# Reshaping a Nanobody's Contact Loops Against a Nuclear Transport Factor 2 Family Protein

The target is a nuclear transport factor 2 family protein from Solirubrobacterales bacterium.

Target sequence: MTPEEKVAREFVSTFNRSELDAFVELLDPEVEIHGMRGLKKGPEEARSWATKKPGGVQQTILIEACESAADRVLLEVKREWRWEEDDELAYTDELFWLFGMRNEKVLSWRPFEDPEEARTAFDA

Starting nanobody sequence: EVQLVESGGGLVQAGGSLRLSCAASGSIFSLSTLGWYRQAPGKQRVVVASISSLGKTSYSNSVKGRFTISRDNAKNTVYLQMNSLKPEDTAVYYCWLQDDDNVHYWGQGTQVTVSS

Modelled complex:
């Protein structure tokens, strides 16, 4: 397992557990979180992005596949959404999470629904 | 901010059909996942259908083959076509939208009643 792959897996683990201090330790000072409606810059905005959201459901990210090349890691993830009230599964979806790494820290995170777009971005 | 307004519920005979609509406000509809869940009195909430921003659909086993979810991004509207309705489909149906920042928005619900 490469250092980059280990960092990506720890990003997922700390995100799932809401261990936000540990999560922020994985981030480059210039980290970019690429949400579709807004770029989050720096560890404090990334912390806010990783904080649990209101709405009555919470997510858990399951890694289904991992591929790394140089400073990039591509995860195929299954995201489970569960009702907060009773922890019953509400629904799932499939995403691709692309990480850019620098000095064994996360420099960028970008989600994709489309596997072809994810592949293109990973190979660029 | 997103607001969701359902319509199309009502009373229908078993074997009949209904089409539910859910209109969303705001510009994020085309980037969002949409879906429907239902809840009958004394029963658990069941997500019956979802559709991703790319149009990928998912259905619960109880409705697969009978219900069809679709979206019209130009109208910011998600639909649930319900065919071959059964009394056990009787419930309040709620639409939802999940945006690209993982925030969920829920509709107020529309009643569907299927009589035998």
């Amino acid at each position: 397992m490469t250092p980059e792959e280990k960092v990506a897996r720890e990003f997922v683990s700390t995100f799932n557990r809401s261990e936000l201090d540990a999560f922020v330790e994985l981030l480059d000072p210039e980290v970019e979180i690429h949400g579709m409606r807004g770029l989050k810059k720096g560890p404090e905005e990334a912390r806010s992005w990783a904080t649990k959201k209101p709405g009555g459901v919470q997510q858990t990210i399951l890694i289904e596949a991992c591929e790394s090349a140089a400073d990039r890691v591509l995860l195929e993830v299954k995201r489970e959404w569960r009702w907060e009230e009773d922890d019953e599964l509400a629904y799932t979806d499939e995403l691709f999470w692309l990480f850019g790494m620098r000095n064994e820290k996360v420099l960028s995170w970008r989600p994709f629904e489309d596997p072809e777009e994810a592949r293109t971005a990973f190979d660029a | 901010e997103v607001q969701l307004v359902e319509s199309g519920g009502g009373l229908v005979q078993a074997g009949g059909s209904l089409r539910l609509s859910c209109a969303a406000s705001g510009s994020i509809f085309s980037l969002s996942t949409l879906g429907w869940y239902r809840q009958a009195p004394g029963k658990q909430r069941v997500v019956v259908a979802s559709i991703s921003s790319l149009g990928k659909t998912s259905y619960s086993n109880s409705v697969k083959g009978r219900f069809t979810i679709s979206r019209d991004n130009a109208k910011n509207t998600v639909y649930l076509q319900m065919n071959s309705l059964k009394p056990e489909d009787t419930a309040v149906y709620y639409c939802w939208l999940q945006d690209d920042d993982n925030v969920h928005y829920w509709g107020q619900g529309t009643q569907v009643t299927v009589s035998s």

Structures and binding changes alike were computed with a structure prediction model; nothing here was measured.

## S52T + L54F + D101S

The first round changed two residues in CDR2 and one in CDR3, the nanobody's second and third binding loops. In the starting design, the binder's S52 hydrogen-bonded to the target's E113, and L54 lay against the target's E113 and D114. D101 formed a salt bridge with the target's K53.

The result was a large predicted loss, and the starting design remained the working design. The model no longer placed the binder with confidence, so the new side chains have no contacts worth reading. D101S removed a negative charge that had faced a lysine, which may have contributed, but the three mutations were never separated.

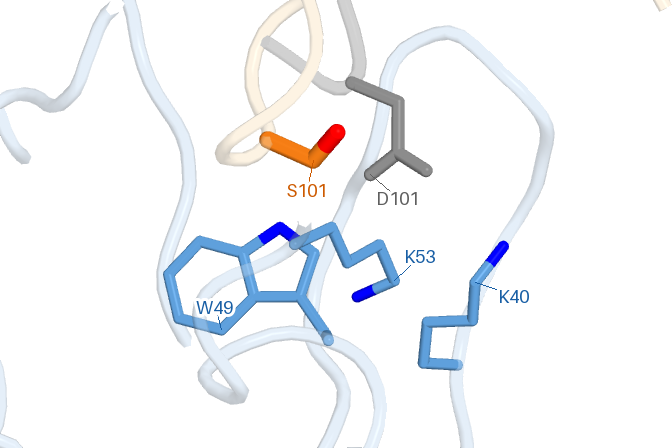
The D101S site, with the old side chain in gray, the new one in orange and the target's K40, W49 and K53 in blue. The close-ups each come from a single predicted structure, whose polar contacts are dashed; a bond that most other predictions lack is treated as absent in the text.

## S53A + D99N + V103R

This round also began from the starting design. S53, in CDR2, hydrogen-bonded to the target's E113. In CDR3, D99 formed a salt bridge with the target's R37, while V103 had no steady partner on the target.

Together the mutations brought a plain predicted gain, and all three were carried into a new working design. The contacts do not explain why. A53 only brushed E113, N99 sat lightly near the target's M36 and R37, and R103 just reached P54. Elsewhere, the binder's N102 let go of the target's R79 and W81, while W106 gained contact with G56. Which mutation helped, if any one did, is unknown.

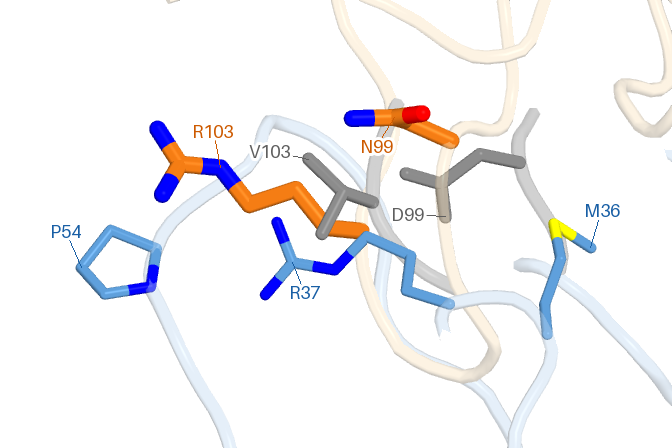
D99N and V103R, shown with the target's M36, R37 and P54.

## D100E

D100 sits in the middle of CDR3. In the working design its side chain rested on the target's R37 and formed a salt bridge with it. Glutamate carries the same negative charge on a side chain one carbon longer.

This single mutation produced a large predicted loss and was dropped. Confidence in the binder's placement disappeared, leaving no new contact to interpret. Since charge was preserved, the added length is the likelier problem: the space around R37 may suit only the shorter acid here.

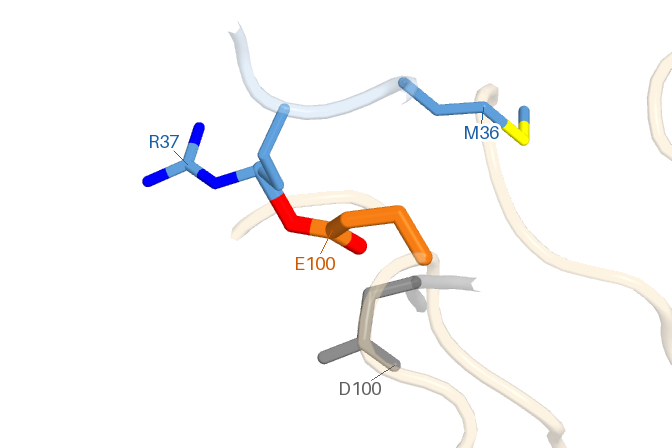
D100E beside the target's M36 and R37.

## L54H

L54, in CDR2, lay against the target's E113 and D114. Histidine replaced this greasy side chain with a more polar ring.

A large predicted loss followed, and leucine stayed. H54 still touched E113 but no longer D114, and farther away the binder's H104 lost its packing against the target's Y91. Histidine's greater polarity may suit the spot less well, though these modest contact changes do not account for the size of the drop.

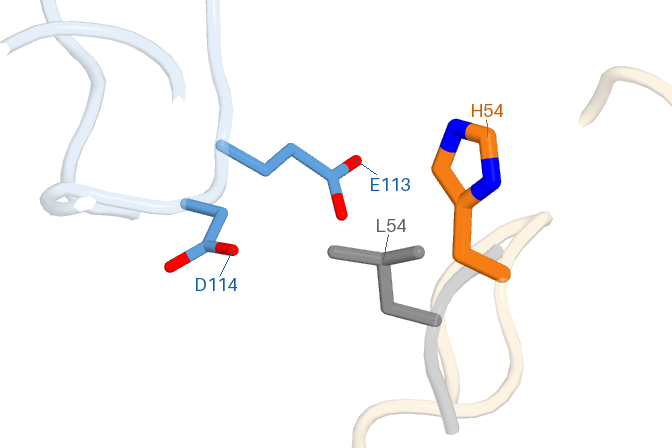
L54H at the target's E113 and D114.

## L54F + Q98W + H104V

Here L54 again started against the target's E113 and D114. In CDR3, Q98 lightly touched the target's M36, R79, W81, Y91 and D93. H104, near the end of that loop, lay against V57, W81 and Y91 and also hydrogen-bonded to Y91.

Predicted binding fell sharply, so the working design was unchanged. The modelled placement was too uncertain to show what the new residues touched. Valine cannot supply the side-chain hydrogen bond that histidine made to Y91, a plausible part of the loss, but the effects of the three mutations cannot be divided.

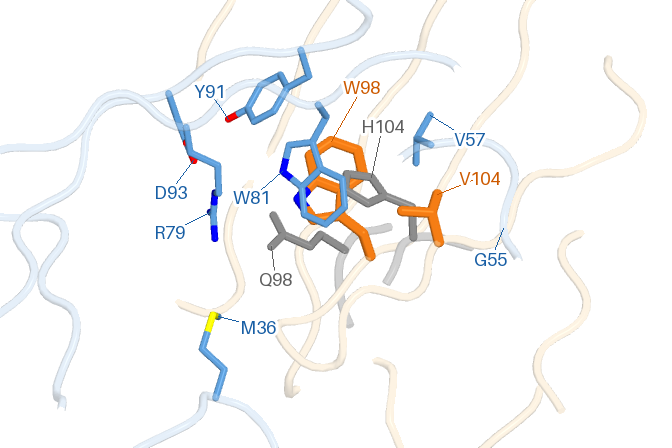
Q98W and H104V among the target's M36, G55, V57, R79, W81, Y91 and D93.

## N102L

In the working design, the side chain of N102 in CDR3 hydrogen-bonded to the backbone of the target's W49 and to the target's Q59. Leucine is similar in size but has no polar group.

The predicted loss was large, and asparagine was kept. With no reliable placement for the variant, its contacts remain unknown. The likeliest reason is simple: leucine's side chain cannot make either hydrogen bond.

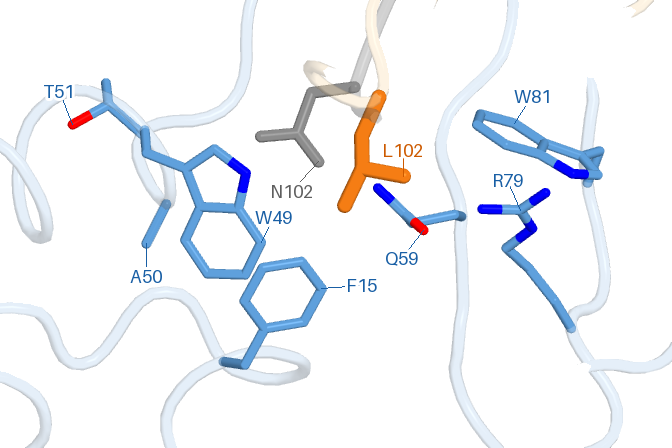
N102L, with the target's F15, W49, A50, T51, Q59, R79 and W81.

## L31F + L54V + D100S

L31, in CDR1, lightly touched the target's M36. L54 lay against the target's E113 and D114, and D100 held its salt bridge with the target's R37.

This combination also gave a large predicted loss, and none of it was carried forward. The model offered no dependable arrangement for the three new residues. Serine at 100 has no charge with which to pair R37, so that change may have hurt. The round says little about L31F or L54V individually.

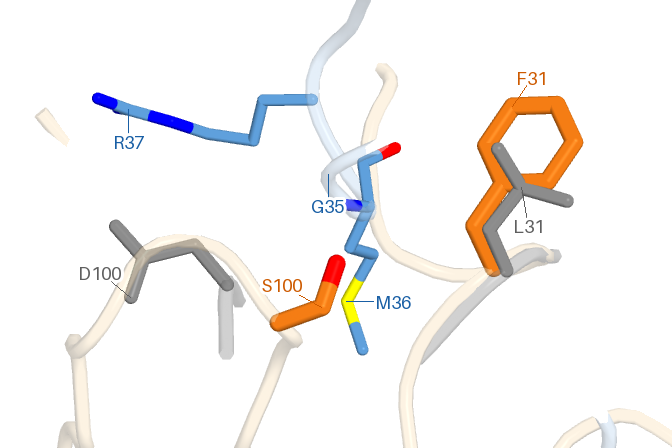
D100S and L31F near the target's G35, M36 and R37, with the variant laid onto the earlier design's pose.

## S52A + L54S + D101A

S52 hydrogen-bonded to the target's E113, and L54 lay against E113 and D114. D101 was now busier than in the starting design: its side chain hydrogen-bonded to the backbone of the target's M36 and to W49, and rested on W49, while its own backbone hydrogen-bonded to Q59.

Another large predicted loss left the working design in place. No trustworthy contacts could be read for the variant. Alanine cannot replace the side-chain hydrogen bonds of either S52 or D101, which fits the result, although L54S changed at the same time.

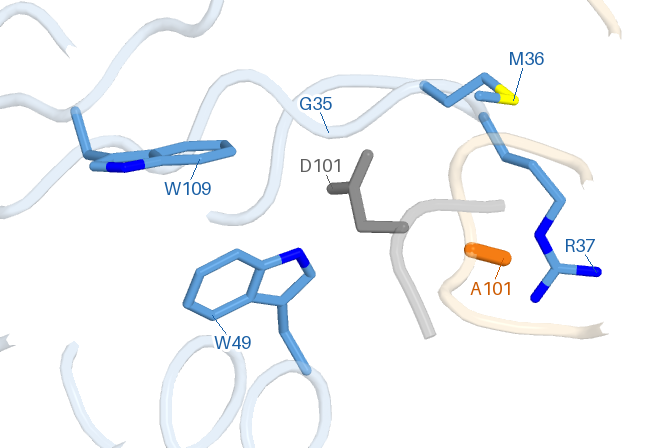
D101A near the target's G35, M36, R37, W49 and W109, with the variant laid onto the earlier design's pose.

## Q98R + D101N + H104F

All three positions lie in CDR3. Q98 made only light contact with the target's M36, R79, W81, Y91 and D93. D101 had the M36, W49 and Q59 contacts just described, and H104 combined packing on V57, W81 and Y91 with a hydrogen bond to Y91.

The set suffered a large predicted loss and was discarded whole. Once more, the binder's position became too uncertain to interpret. Phenylalanine keeps an aromatic ring but cannot form histidine's side-chain hydrogen bond, and asparagine lacks aspartate's charge. Either could matter; this round cannot say which did.

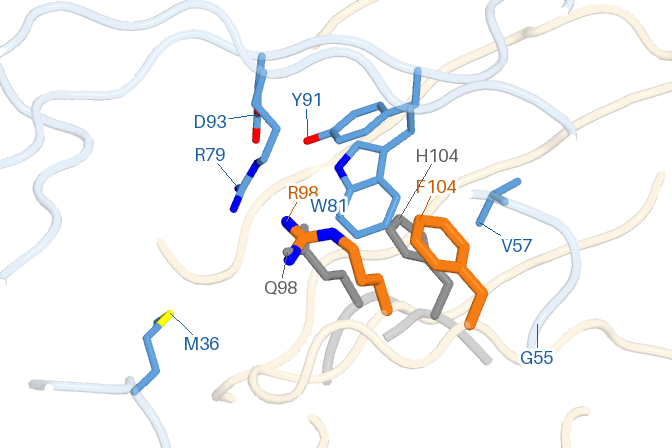
Q98R and H104F near the target's M36, G55, V57, R79, W81, Y91 and D93.

## W96M

W96, at the start of CDR3, lay against the target's Y91. Methionine is also hydrophobic, but it is narrower, flexible and not aromatic.

The exchange caused a large predicted loss, so tryptophan stayed. The variant had no reliable modelled placement. Losing the broad aromatic surface that met Y91 is the probable reason.

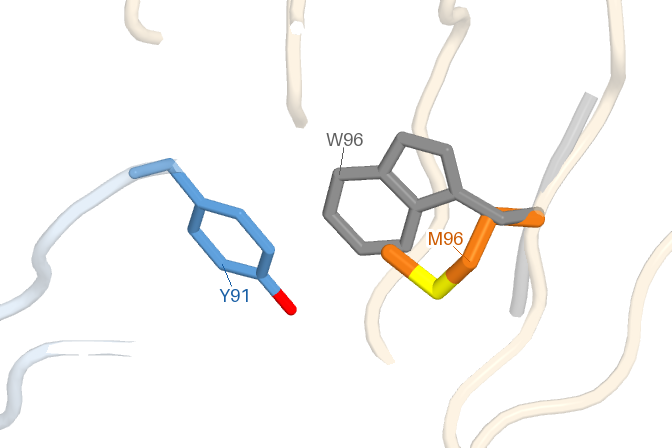
W96M facing the target's Y91.

## H104G

H104 still lay against the target's V57, W81 and Y91, with a hydrogen bond to Y91. Glycine removed the side chain entirely, and this time nothing else changed.

Predicted binding dropped by a large margin, and H104 was retained. No contacts could be assigned with confidence. Glycine can offer neither the packing nor the side-chain hydrogen bond, which probably explains the result.

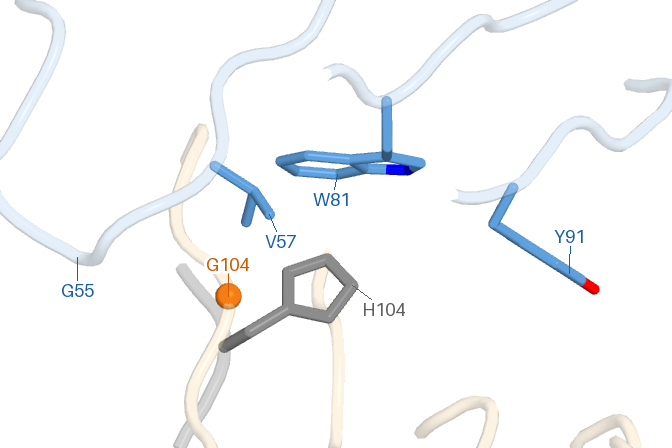
H104G, with the target's G55, V57, W81 and Y91.

## S52P

S52 hydrogen-bonded to the target's E113 from CDR2. Proline has no hydroxyl group, and its ring stiffens the backbone.

On its own, the mutation brought a large predicted loss and was rejected. P52 merely grazed E113. The binder's V47 also came away from the target's W83, while D101 gained contact with W109. The missing hydrogen bond is the clearest likely cause.

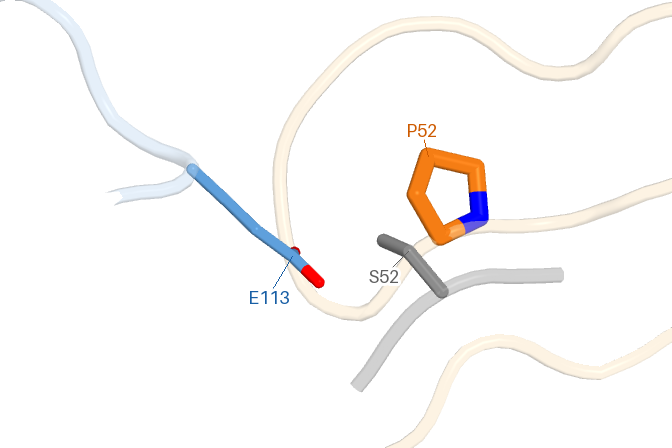
S52P beside the target's E113.

## N102G

N102 was tested again, from the same hydrogen bonds to the backbone of the target's W49 and to Q59. Glycine has no side chain to make them.

There was a large predicted loss, and asparagine remained. The variant could not be placed confidently. As with leucine, the absence of a polar side chain is a reasonable explanation.

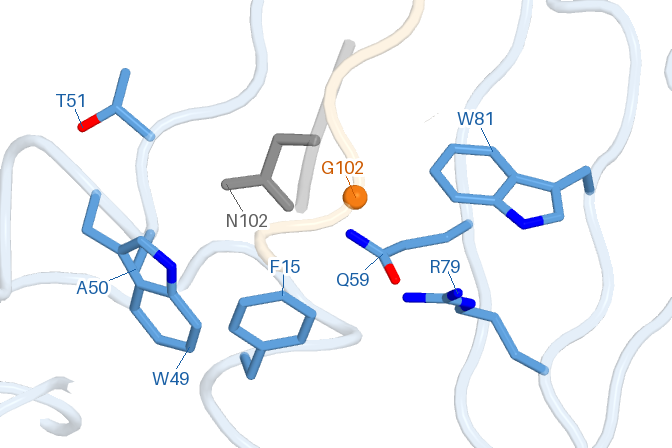
N102G, with the target's F15, W49, A50, T51, Q59, R79 and W81.

## N102Y

Tyrosine put a large aromatic ring with a hydroxyl group where N102 had hydrogen-bonded to the target's W49 backbone and Q59.

Despite that polar group, the predicted loss was large, and the mutation was not kept. Y102 lay against the target's W49, Q59, R79, W81 and W109. The binder's L31 and D100 also gained contact with M36, though W106 lost G56. More contact did not mean better predicted binding; tyrosine's bulk may be a poor fit, but the contacts do not settle it.

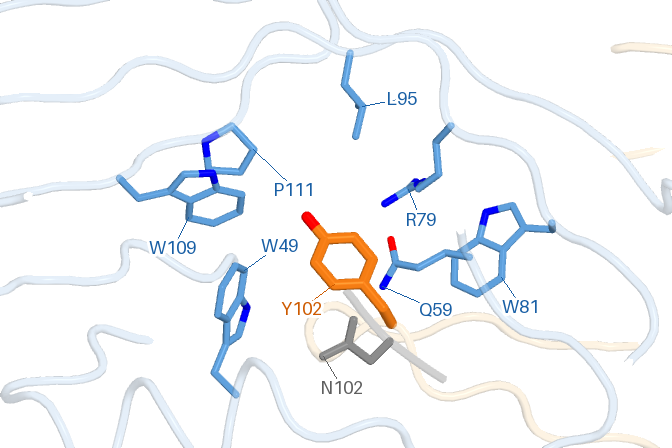
N102Y among the target's W49, Q59, R79, W81, L95, W109 and P111.

## L54R + D100E + N102R

L54 began against the target's E113 and D114, D100 in its salt bridge with R37, and N102 in its hydrogen bonds to the W49 backbone and Q59.

The three mutations together gave a large predicted loss, and the working design stood. The binder settled in a different pose. R54 formed salt bridges with the target's D86 and E88 and rested on W83; E100 moved to W81; R102 reached K53, G55 and the backbone of P54. New salt bridges evidently did not compensate for the old arrangement, in which D100 paired with R37.

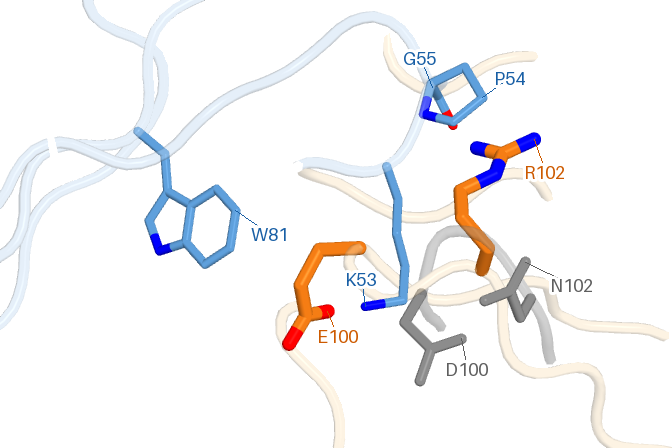
D100E and N102R near the target's K53, P54, G55 and W81, with the old binder laid onto the new pose.

## Q98R

Q98R now appeared alone. Glutamine had touched the target's M36, R79, W81, Y91 and D93 only lightly.

This was a plain predicted gain, and R98 joined the working design. Arginine formed a salt bridge with the target's D93, hydrogen-bonded to Y91 and lay against W81. The pairing of opposite charges with D93 probably outweighed the nearness of R79, which is also positive. N102 regained contact with W81, while V47 lost W83 and W106 lost G56.

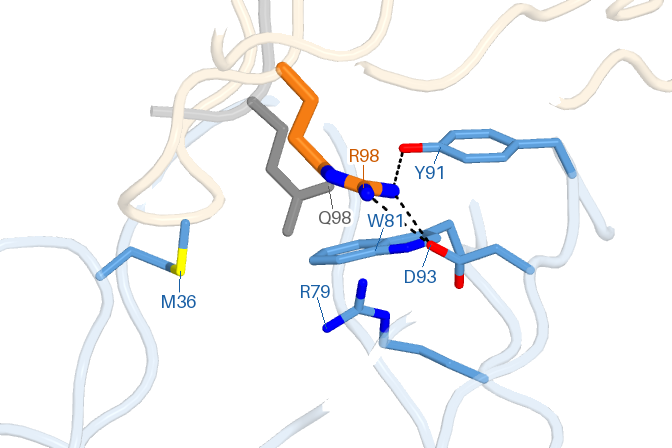
Q98R, with the target's M36, R79, W81, Y91 and D93.

## S52L

S52 still hydrogen-bonded to the target's E113. Leucine exchanged its small polar side chain for a larger, greasy one.

The mutation led to a large predicted loss and went no further. L52 lay against E113, but the neighboring L54 lost its own contact there. Leucine cannot make serine's side-chain hydrogen bond, the likeliest reason for the drop.

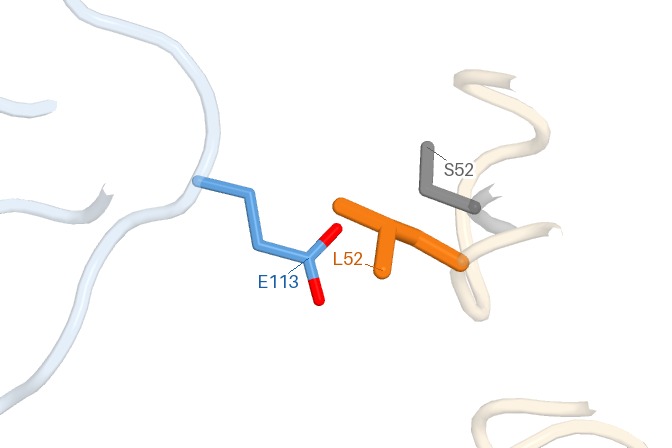
S52L at the target's E113.

## D101E

By this point D101 rested on the target's R37 and formed a salt bridge with it. Glutamate kept the charge and added one carbon of length.

The outcome was a plain predicted gain, and E101 entered the working design. It kept the salt bridge with R37, though not the closer packing. The preserved charge explains why the change could be tolerated; the contacts do not show why it was better.

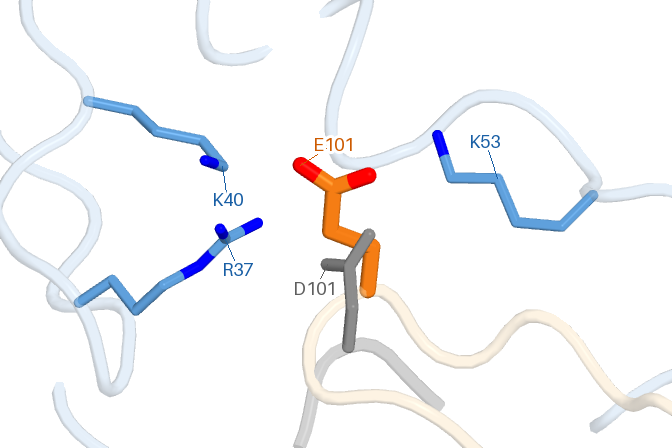
D101E near the target's R37, K40 and K53.

## The final design

The last working design was the best overall, with a large predicted gain over the start. It carries S53A, Q98R, D99N, D101E and V103R.

Final nanobody sequence: EVQLVESGGGLVQAGGSLRLSCAASGSIFSLSTLGWYRQAPGKQRVVVASISALGKTSYSNSVKGRFTISRDNAKNTVYLQMNSLKPEDTAVYYCWLRNDENRHYWGQGTQVTVSS

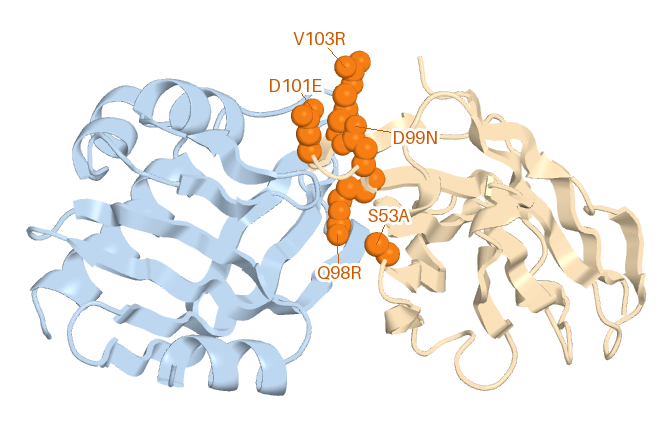
The whole final complex, with the target in pale blue, the binder in pale orange and the changed side chains as orange spheres.

## What this target wants from a binder

The predictions favor a small, hydrogen-bonding serine at 52, facing the target's E113; proline and leucine each failed alone. Leucine is favored at 54, where histidine alone lost, although the other replacements were tested only in company.

In CDR3, they favor tryptophan at 96 against Y91, and histidine at 104, where packing and a hydrogen bond meet. Arginine at 98 suits D93, Y91 and W81. Near the positive R37, the two acids are not interchangeable: position 100 favors aspartate, while 101 favors glutamate. Asparagine is favored at 102; greasy, absent and bulky aromatic side chains all lost there.

Alanine at 53, asparagine at 99 and arginine at 103 came as a set, so their separate value is unknown. The framework contacts, including R45 with the target's E85 and D86, were never tested.

What to avoid, on these predictions, is losing the hydrogen bond at 52, trimming the aromatic residue at 96, lengthening the acid at 100, or judging a mutation by its number of contacts alone.